User: The target is an Arf-GAP domain-containing protein from asterids.

Target sequence: MAASRRLRELQGKPGNKVCVDCAQKNPQWASVSYGIFMCLECSGKHRGLGVHISFVRSVTMDSWSEIQLKKMESGGNDALNAYLSQHGITKETDIVAKYNTSAAAAYRDKIQALAEGRPWREPPVVKETISNSNVCESSPFSISESSSMLERILYKR

Starting minibinder: LRELYNLFRELLKEARVASSGEKKIVRRRLNYYMRRLIQLNKEIAEEQGGDGDPDMEIEIAKQQIYDVMLLIERYLQ

This is the structural model for those sequences.
Amino acid sequence: MAASRRLRELQGKPGNKVCVDCAQKNPQWASVSYGIFMCLECSGKHRGLGVHISFVRSVTMDSWSEIQLKKMESGGNDALNAYLSQHGITKETDIVAKYNTSAAAAYRDKIQALAEGRPWREPPVVKETISNSNVCESSPFSISESSSMLERILYKR
Amino acid sequence: LRELYNLFRELLKEARVASSGEKKIVRRRLNYYMRRLIQLNKEIAEEQGGDGDPDMEIEIAKQQIYDVMLLIERYLQ
């Protein structure tokens, strides 16, 4: 319905007709975390990163919420690669290394903010040695109680 | 979702041993299971209201199905 039309329009943009991470054409997988489109093989690598790094959805098989569509509309394959390139990260960089960078994390925050209609400011870029100069300790809230969630999922009907 | 996961897992076993001539049969079954997944996803979205937080437990389980589908696709190439 409206979701499939919006996704088709995004897929028609020139940058989105080729996988964000390789040369494969007509990608049918997406990551809402970055608003990007990727091929089948790269989608598998993204799933290996974990949903907190890259939340992969199928353009053809998943149902899409409004916020997810706004994330896709806020991004784009070329936009991601342009941003990462400014931070020295090329399209051909290994997916695990590329998406675990602080630049990729900042870009995820950008997509979230844009989708919510909030302003976003790029955090200061520092060369890995200074992490505490203007620290807003907004708590690296790593969920330590994330345990047997998989068992609940497997028993859901 | 669990039933569908099991169907994809069984199809993977067939894909692993499919001859070149049998790959078309495996692909037709893959497409059928994908259609069932599409319908299930619609039903799940209707139950969740569409605007609320996604049920991350369900979403993570779907990632496992997508991994099995990837493996099937590799054997069909």

Model: All structures and binding effects here are computed predictions, not measurements.

User: The first trial is M34F+I38Y. The binder's Met34 and Ile38, in helix 2, both rest against the target's Met61. What happens?

Model: The pair is expected to hurt, so the starting design stays. Both rings still meet Met61 and may be too bulky together.

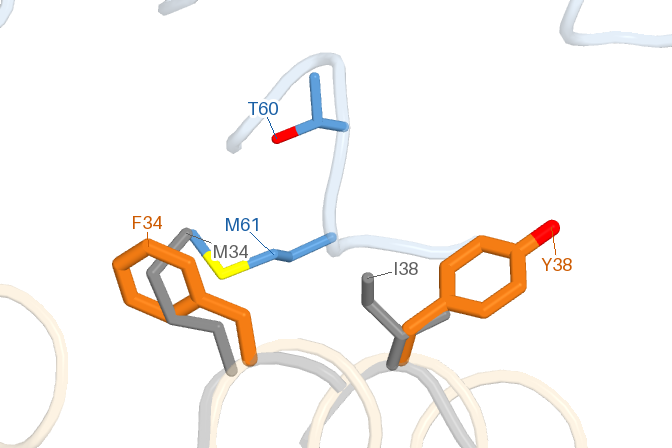
M34F+I38Y near the target's Thr60 and Met61, with old side chains gray, new ones orange and target residues blue. Dashes in these pictures mark polar contacts in a single prediction; only those that persist from model to model count as bonds in the text.

User: What about E59L+Y66W, in helix 3? Glu59 touches the target's Phe55 and pairs with its Arg57. Tyr66 lies against the target's Trp29, Arg47, Met61 and Asp62, hydrogen-bonding to Arg47 and Asp62.

Model: This is expected to be a far weaker binder, with no reliable placement on the target. Losing Glu59's charge or Tyr66's hydroxyl could contribute.

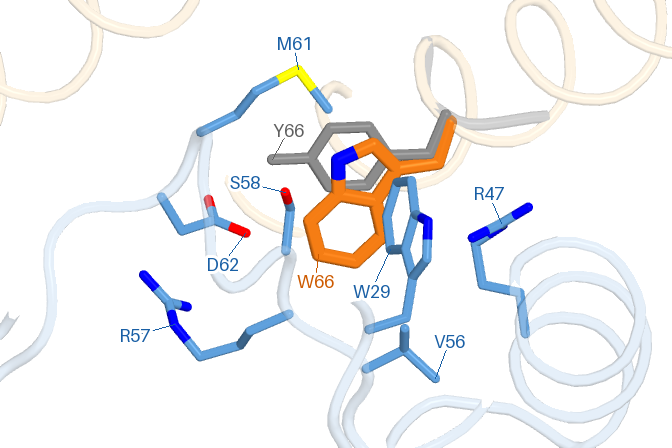
Y66W overlaid on the earlier pose, near the target's Trp29, Arg47, Met61 and Asp62.

User: Next is M34Q+I38K+Q64I. Besides the Met61 neighbors, it replaces helix 3's Gln64, which grazes the target's Leu150 and Leu154.

Model: These changes are expected to help and are carried forward. Gln34 and Lys38 still touch Met61, while Ile64 has no consistent contact. Flexible polar chains may suit this spot, but no single change can be credited.

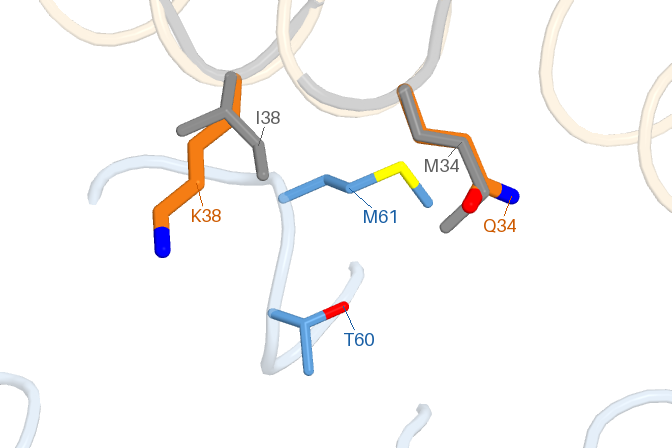
M34Q+I38K near the target's Thr60 and Met61, with the old binder overlaid on the new pose.

User: And D53E, at a loop residue with no regular target contact?

Model: No real difference is expected, and Asp53 stays. Glutamate keeps the charge and makes no lasting contact either.

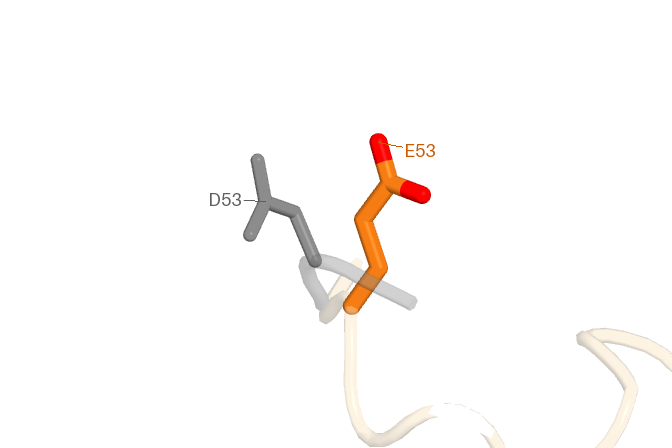
D53E, with the old binder overlaid on the new pose and no target residue nearby.

User: How does K38F+D51N+Y66Q fare? Lys38 touches the target's Met61, loop residue Asp51 has no stable contact, and Tyr66 sits between the target's Trp29 and Asp62.

Model: It is expected to hurt badly, leaving no dependable pose. Removing the Tyr66 ring is a plausible cause, though not isolated.

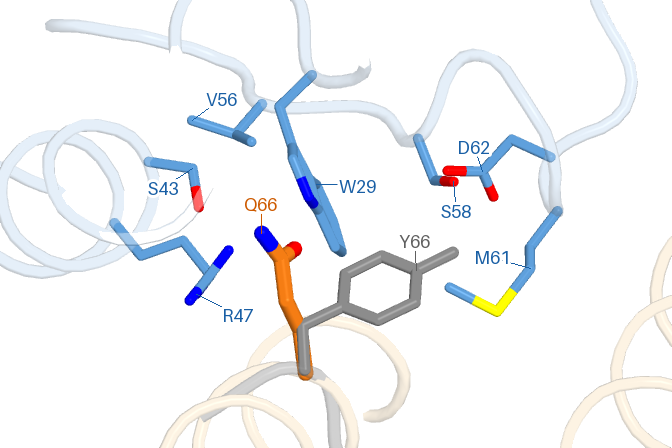
Y66Q overlaid on the earlier pose, near the target's Trp29, Arg47, Met61 and Asp62.

User: Consider F8L+S19N+L70E. Of the old residues, only helix 3's Leu70 consistently touches the target, at Leu40.

Model: A weaker binder is expected. Glu70 keeps that contact and pairs with the target's Arg47, but the binder's Arg74 loses its salt bridge to the target's Glu41. A charge may suit this spot poorly, or Leu8 may disturb the binder's fold.

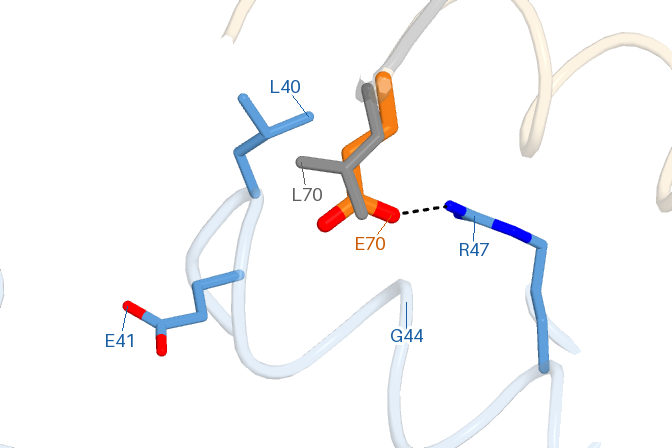
L70E near the target's Leu40, Glu41 and Arg47.

User: What of V26I, in helix 2 and off the interface?

Model: It is expected to be neutral and is dropped. Ile26 also stays clear of the target.

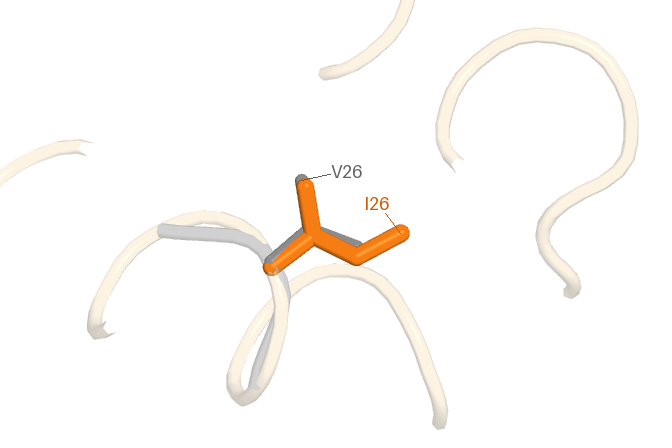
V26I, with no target residue close enough to draw.

User: Now L40R+E57D. Neither the binder's Leu40, in helix 2, nor its Glu57, in helix 3, currently holds a target contact.

Model: This is expected to be a stronger binder and becomes the best design so far. Asp57 meets the target's Ile153 and forms a salt bridge with Lys156. That may outweigh Arg40's approach to the like-charged target Arg157, though neither change is tried alone.

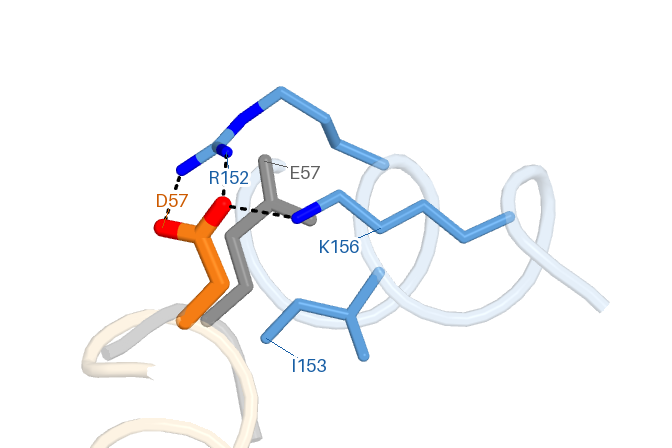
E57D near the target's Arg152, Ile153 and Lys156, with the old binder overlaid on the new pose.

User: In Y5F+P54A, helix 1's Tyr5 leaves its place against the target's Leu150, and loop residue Pro54 its place against Phe55. The result?

Model: Little change is expected, so neither is kept. Phe5 adds the target's Ser146 and Ser147 while Ala54 loses its contact, perhaps an even trade.

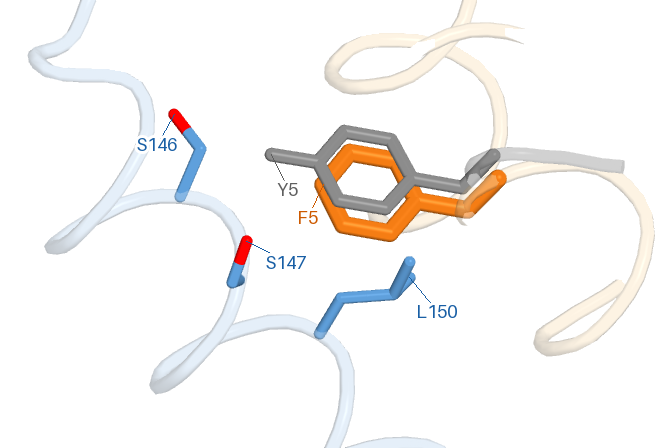
Y5F near the target's Ser146, Ser147 and Leu150.

User: And Y5L+I58V+K62R? Tyr5 touches the target's Leu150. In helix 3, Ile58 brushes the target's Ile153, and Lys62 pairs with its Asp62, near Arg57.

Model: Binding is expected to stay similar, and the set is dropped. The pose shifts, and Leu5 and Val58 lack firm contacts. Arg62 preserves the salt bridge, which may cushion those losses.

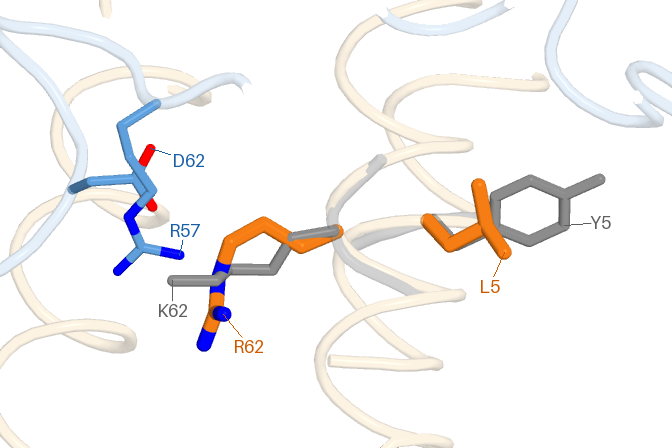
The K62R and Y5L changes, with the target's Arg57 and Asp62 drawn and the old binder overlaid on the new pose.

User: What does D67N do? Helix 3's Asp67 forms a salt bridge with the target's Arg47.

Model: The expected effect is negligible, so Asp67 remains. Asn67 hydrogen-bonds to Arg47 and touches the target's Pro140, suggesting that a neutral polar partner suffices.

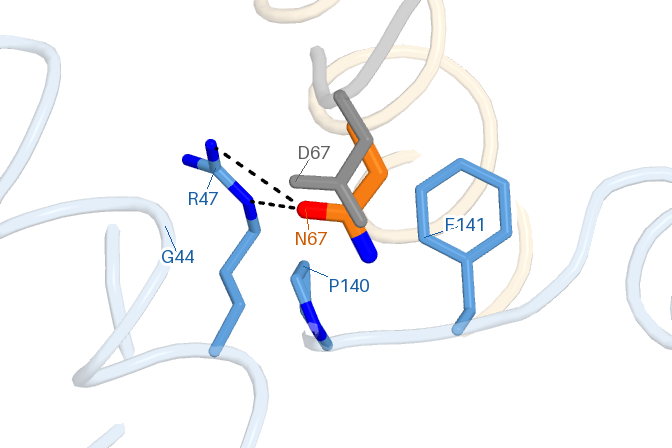
D67N near the target's Arg47, Pro140 and Phe141.

User: Then K62D, at the lysine paired with the target's Asp62?

Model: Expect a much weaker binder. The salt bridge gives way to neighboring negative charges, which probably repel. Since arginine was tolerated, positive charge seems to be what matters.

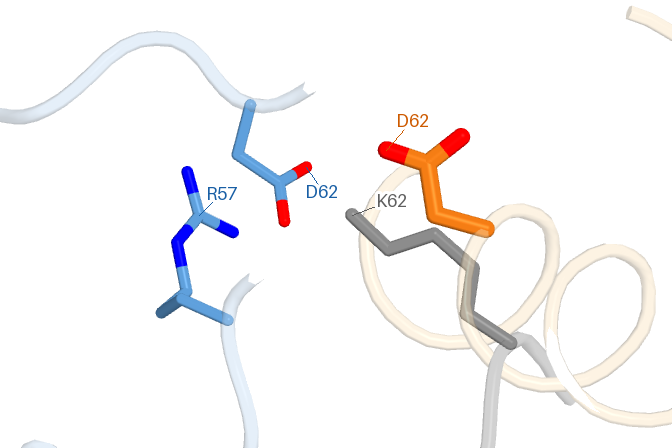
K62D beside the target's Arg57 and Asp62.

User: Take R2E+K38W+Y66Q. Helix 1's Arg2 touches the target's Leu154, Lys38 its Met61, and Tyr66 the pocket by its Trp29.

Model: Together they are expected to hurt greatly. The pose moves, Glu2 only skims Leu154, and Trp38 stays on Met61. Gln66 finds other hydrogen bonds but loses Met61 and Asp62, possibly the main cost.

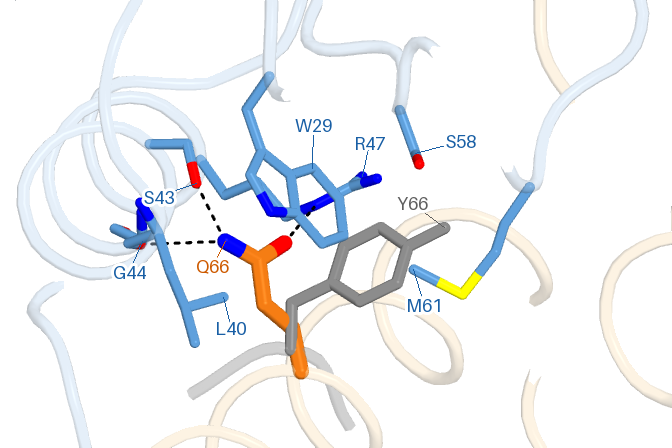
Y66Q near the target's Trp29, Leu40, Ser43 and Arg47.

User: How about E59Y? Glu59 touches the target's Phe55 and sits between its Arg57 and Asp62.

Model: It is expected to bind about as well and is not adopted. Tyr59 lies against the target's Val51 and Phe55 and hydrogen-bonds to the Val56 backbone, perhaps offsetting the lost salt bridge.

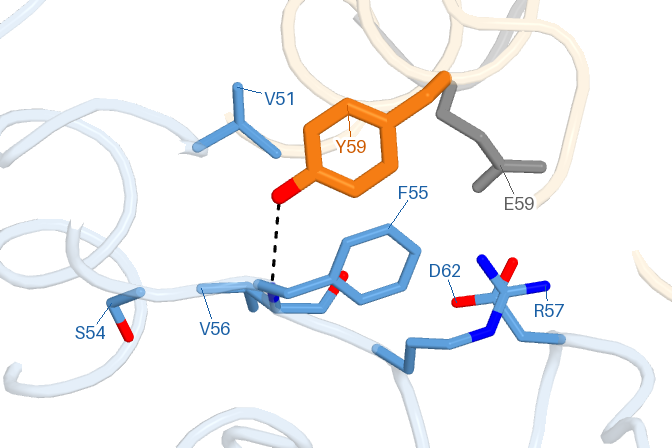
E59Y near the target's Val51, Phe55, Val56 and Arg57.

User: M56L+E59Y+Y66M combines that with changes at Tyr66, in its pocket, and helix 3's Met56, which covers the target's Val51 and Phe55. What follows?

Model: A far weaker binder is expected, with no trustworthy pose. E59Y was neutral alone, so suspicion falls on the other changes, particularly the lost Tyr66 ring.

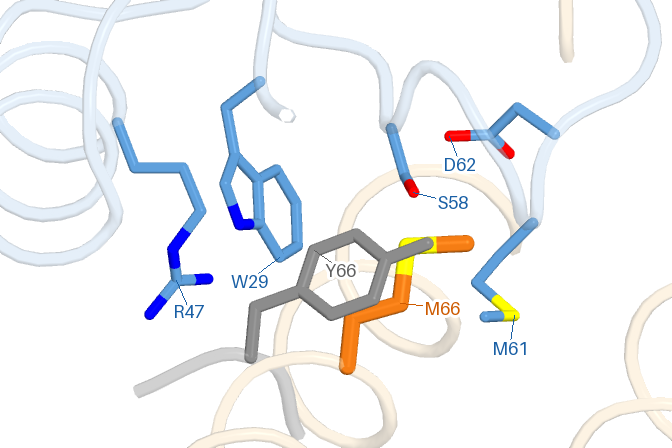
Y66M near the target's Trp29, Arg47, Met61 and Asp62.

User: What about N6Y? Asn6, in helix 1, has no persistent target contact.

Model: This change is expected to help, giving a new best design so far. Tyr6 hydrogen-bonds to the target's Glu151, while the binder's Arg2 gains contact with Glu151 and Tyr5 with Ser146. The longer side chain seems to draw helix 1 into the interface.

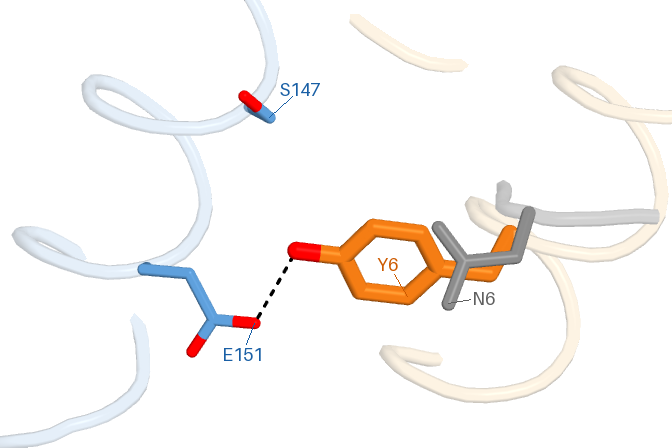
N6Y near the target's Ser147 and Glu151.

User: And R2W? Arg2 now touches the target's Leu154 and pairs with its Glu151.

Model: It is expected to hurt, so Arg2 stays. Trp2 meets the target's Leu154 and Tyr155, but the salt bridge disappears, as do Tyr5's hydrogen bonds. The added packing apparently cannot replace them.

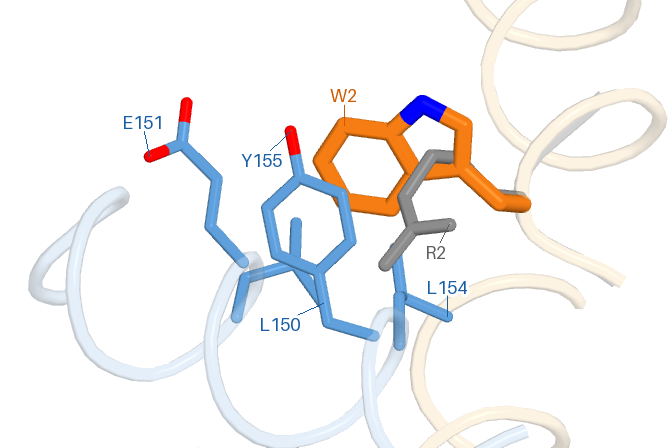
R2W near the target's Glu151, Leu154 and Tyr155.

User: What does Y66E do alone, at the tyrosine contacting the target's Trp29, Arg47, Met61 and Asp62?

Model: It is expected to hurt severely, and no convincing pose emerges. Glutamate removes the ring and would put negative charge near Asp62. Every trial replacing Tyr66 fares far worse, suggesting that both ring and hydroxyl matter.

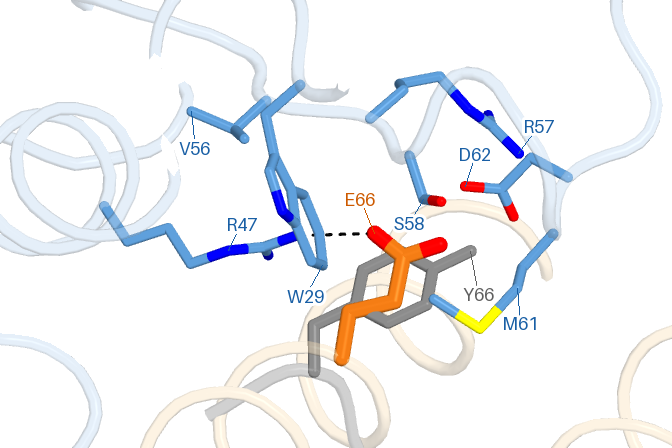
Y66E overlaid on the earlier pose, near the target's Trp29, Arg47, Met61 and Asp62.

User: Which design is best overall?

Model: The one carrying N6Y+M34Q+I38K+L40R+E57D+Q64I. It is expected to be a far stronger binder than the start, with a confidently predicted interface.

Final sequence: LRELYYLFRELLKEARVASSGEKKIVRRRLNYYQRRLKQRNKEIAEEQGGDGDPDMDIEIAKQIIYDVMLLIERYLQ

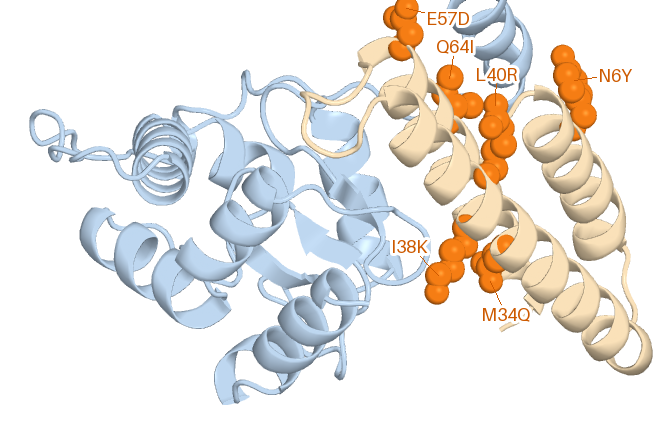
The final complex, with the target pale blue, the binder pale orange and changed side chains as orange spheres.

User: What does this target want from a binder?

Model: The predictions favor an interface centered on helix 3, with tyrosine at 66 against the target's Trp29, Arg47, Met61 and Asp62, and a positive residue at 62 facing Asp62. Position 67 accepts aspartate or asparagine beside the target's Arg47, and 59 accepts glutamate or tyrosine. In the final model, the binder's Asp57 pairs with the target's Arg157, while hydrophobic Met56, Ile60, Ile64 and Leu70 cover the target's Phe55, Ile153, Leu150 and Leu40, respectively.

In helix 1, they favor Arg2 and Tyr6 as partners for the target's Glu151. In helix 2, they lean toward flexible Gln34 and Lys38 beside its Met61.

They argue against replacing Tyr66, an acid at 62 and tryptophan at 2. Aromatics at 34 and 38 and glutamate at 70 also look unfavorable, though these appear only alongside other changes.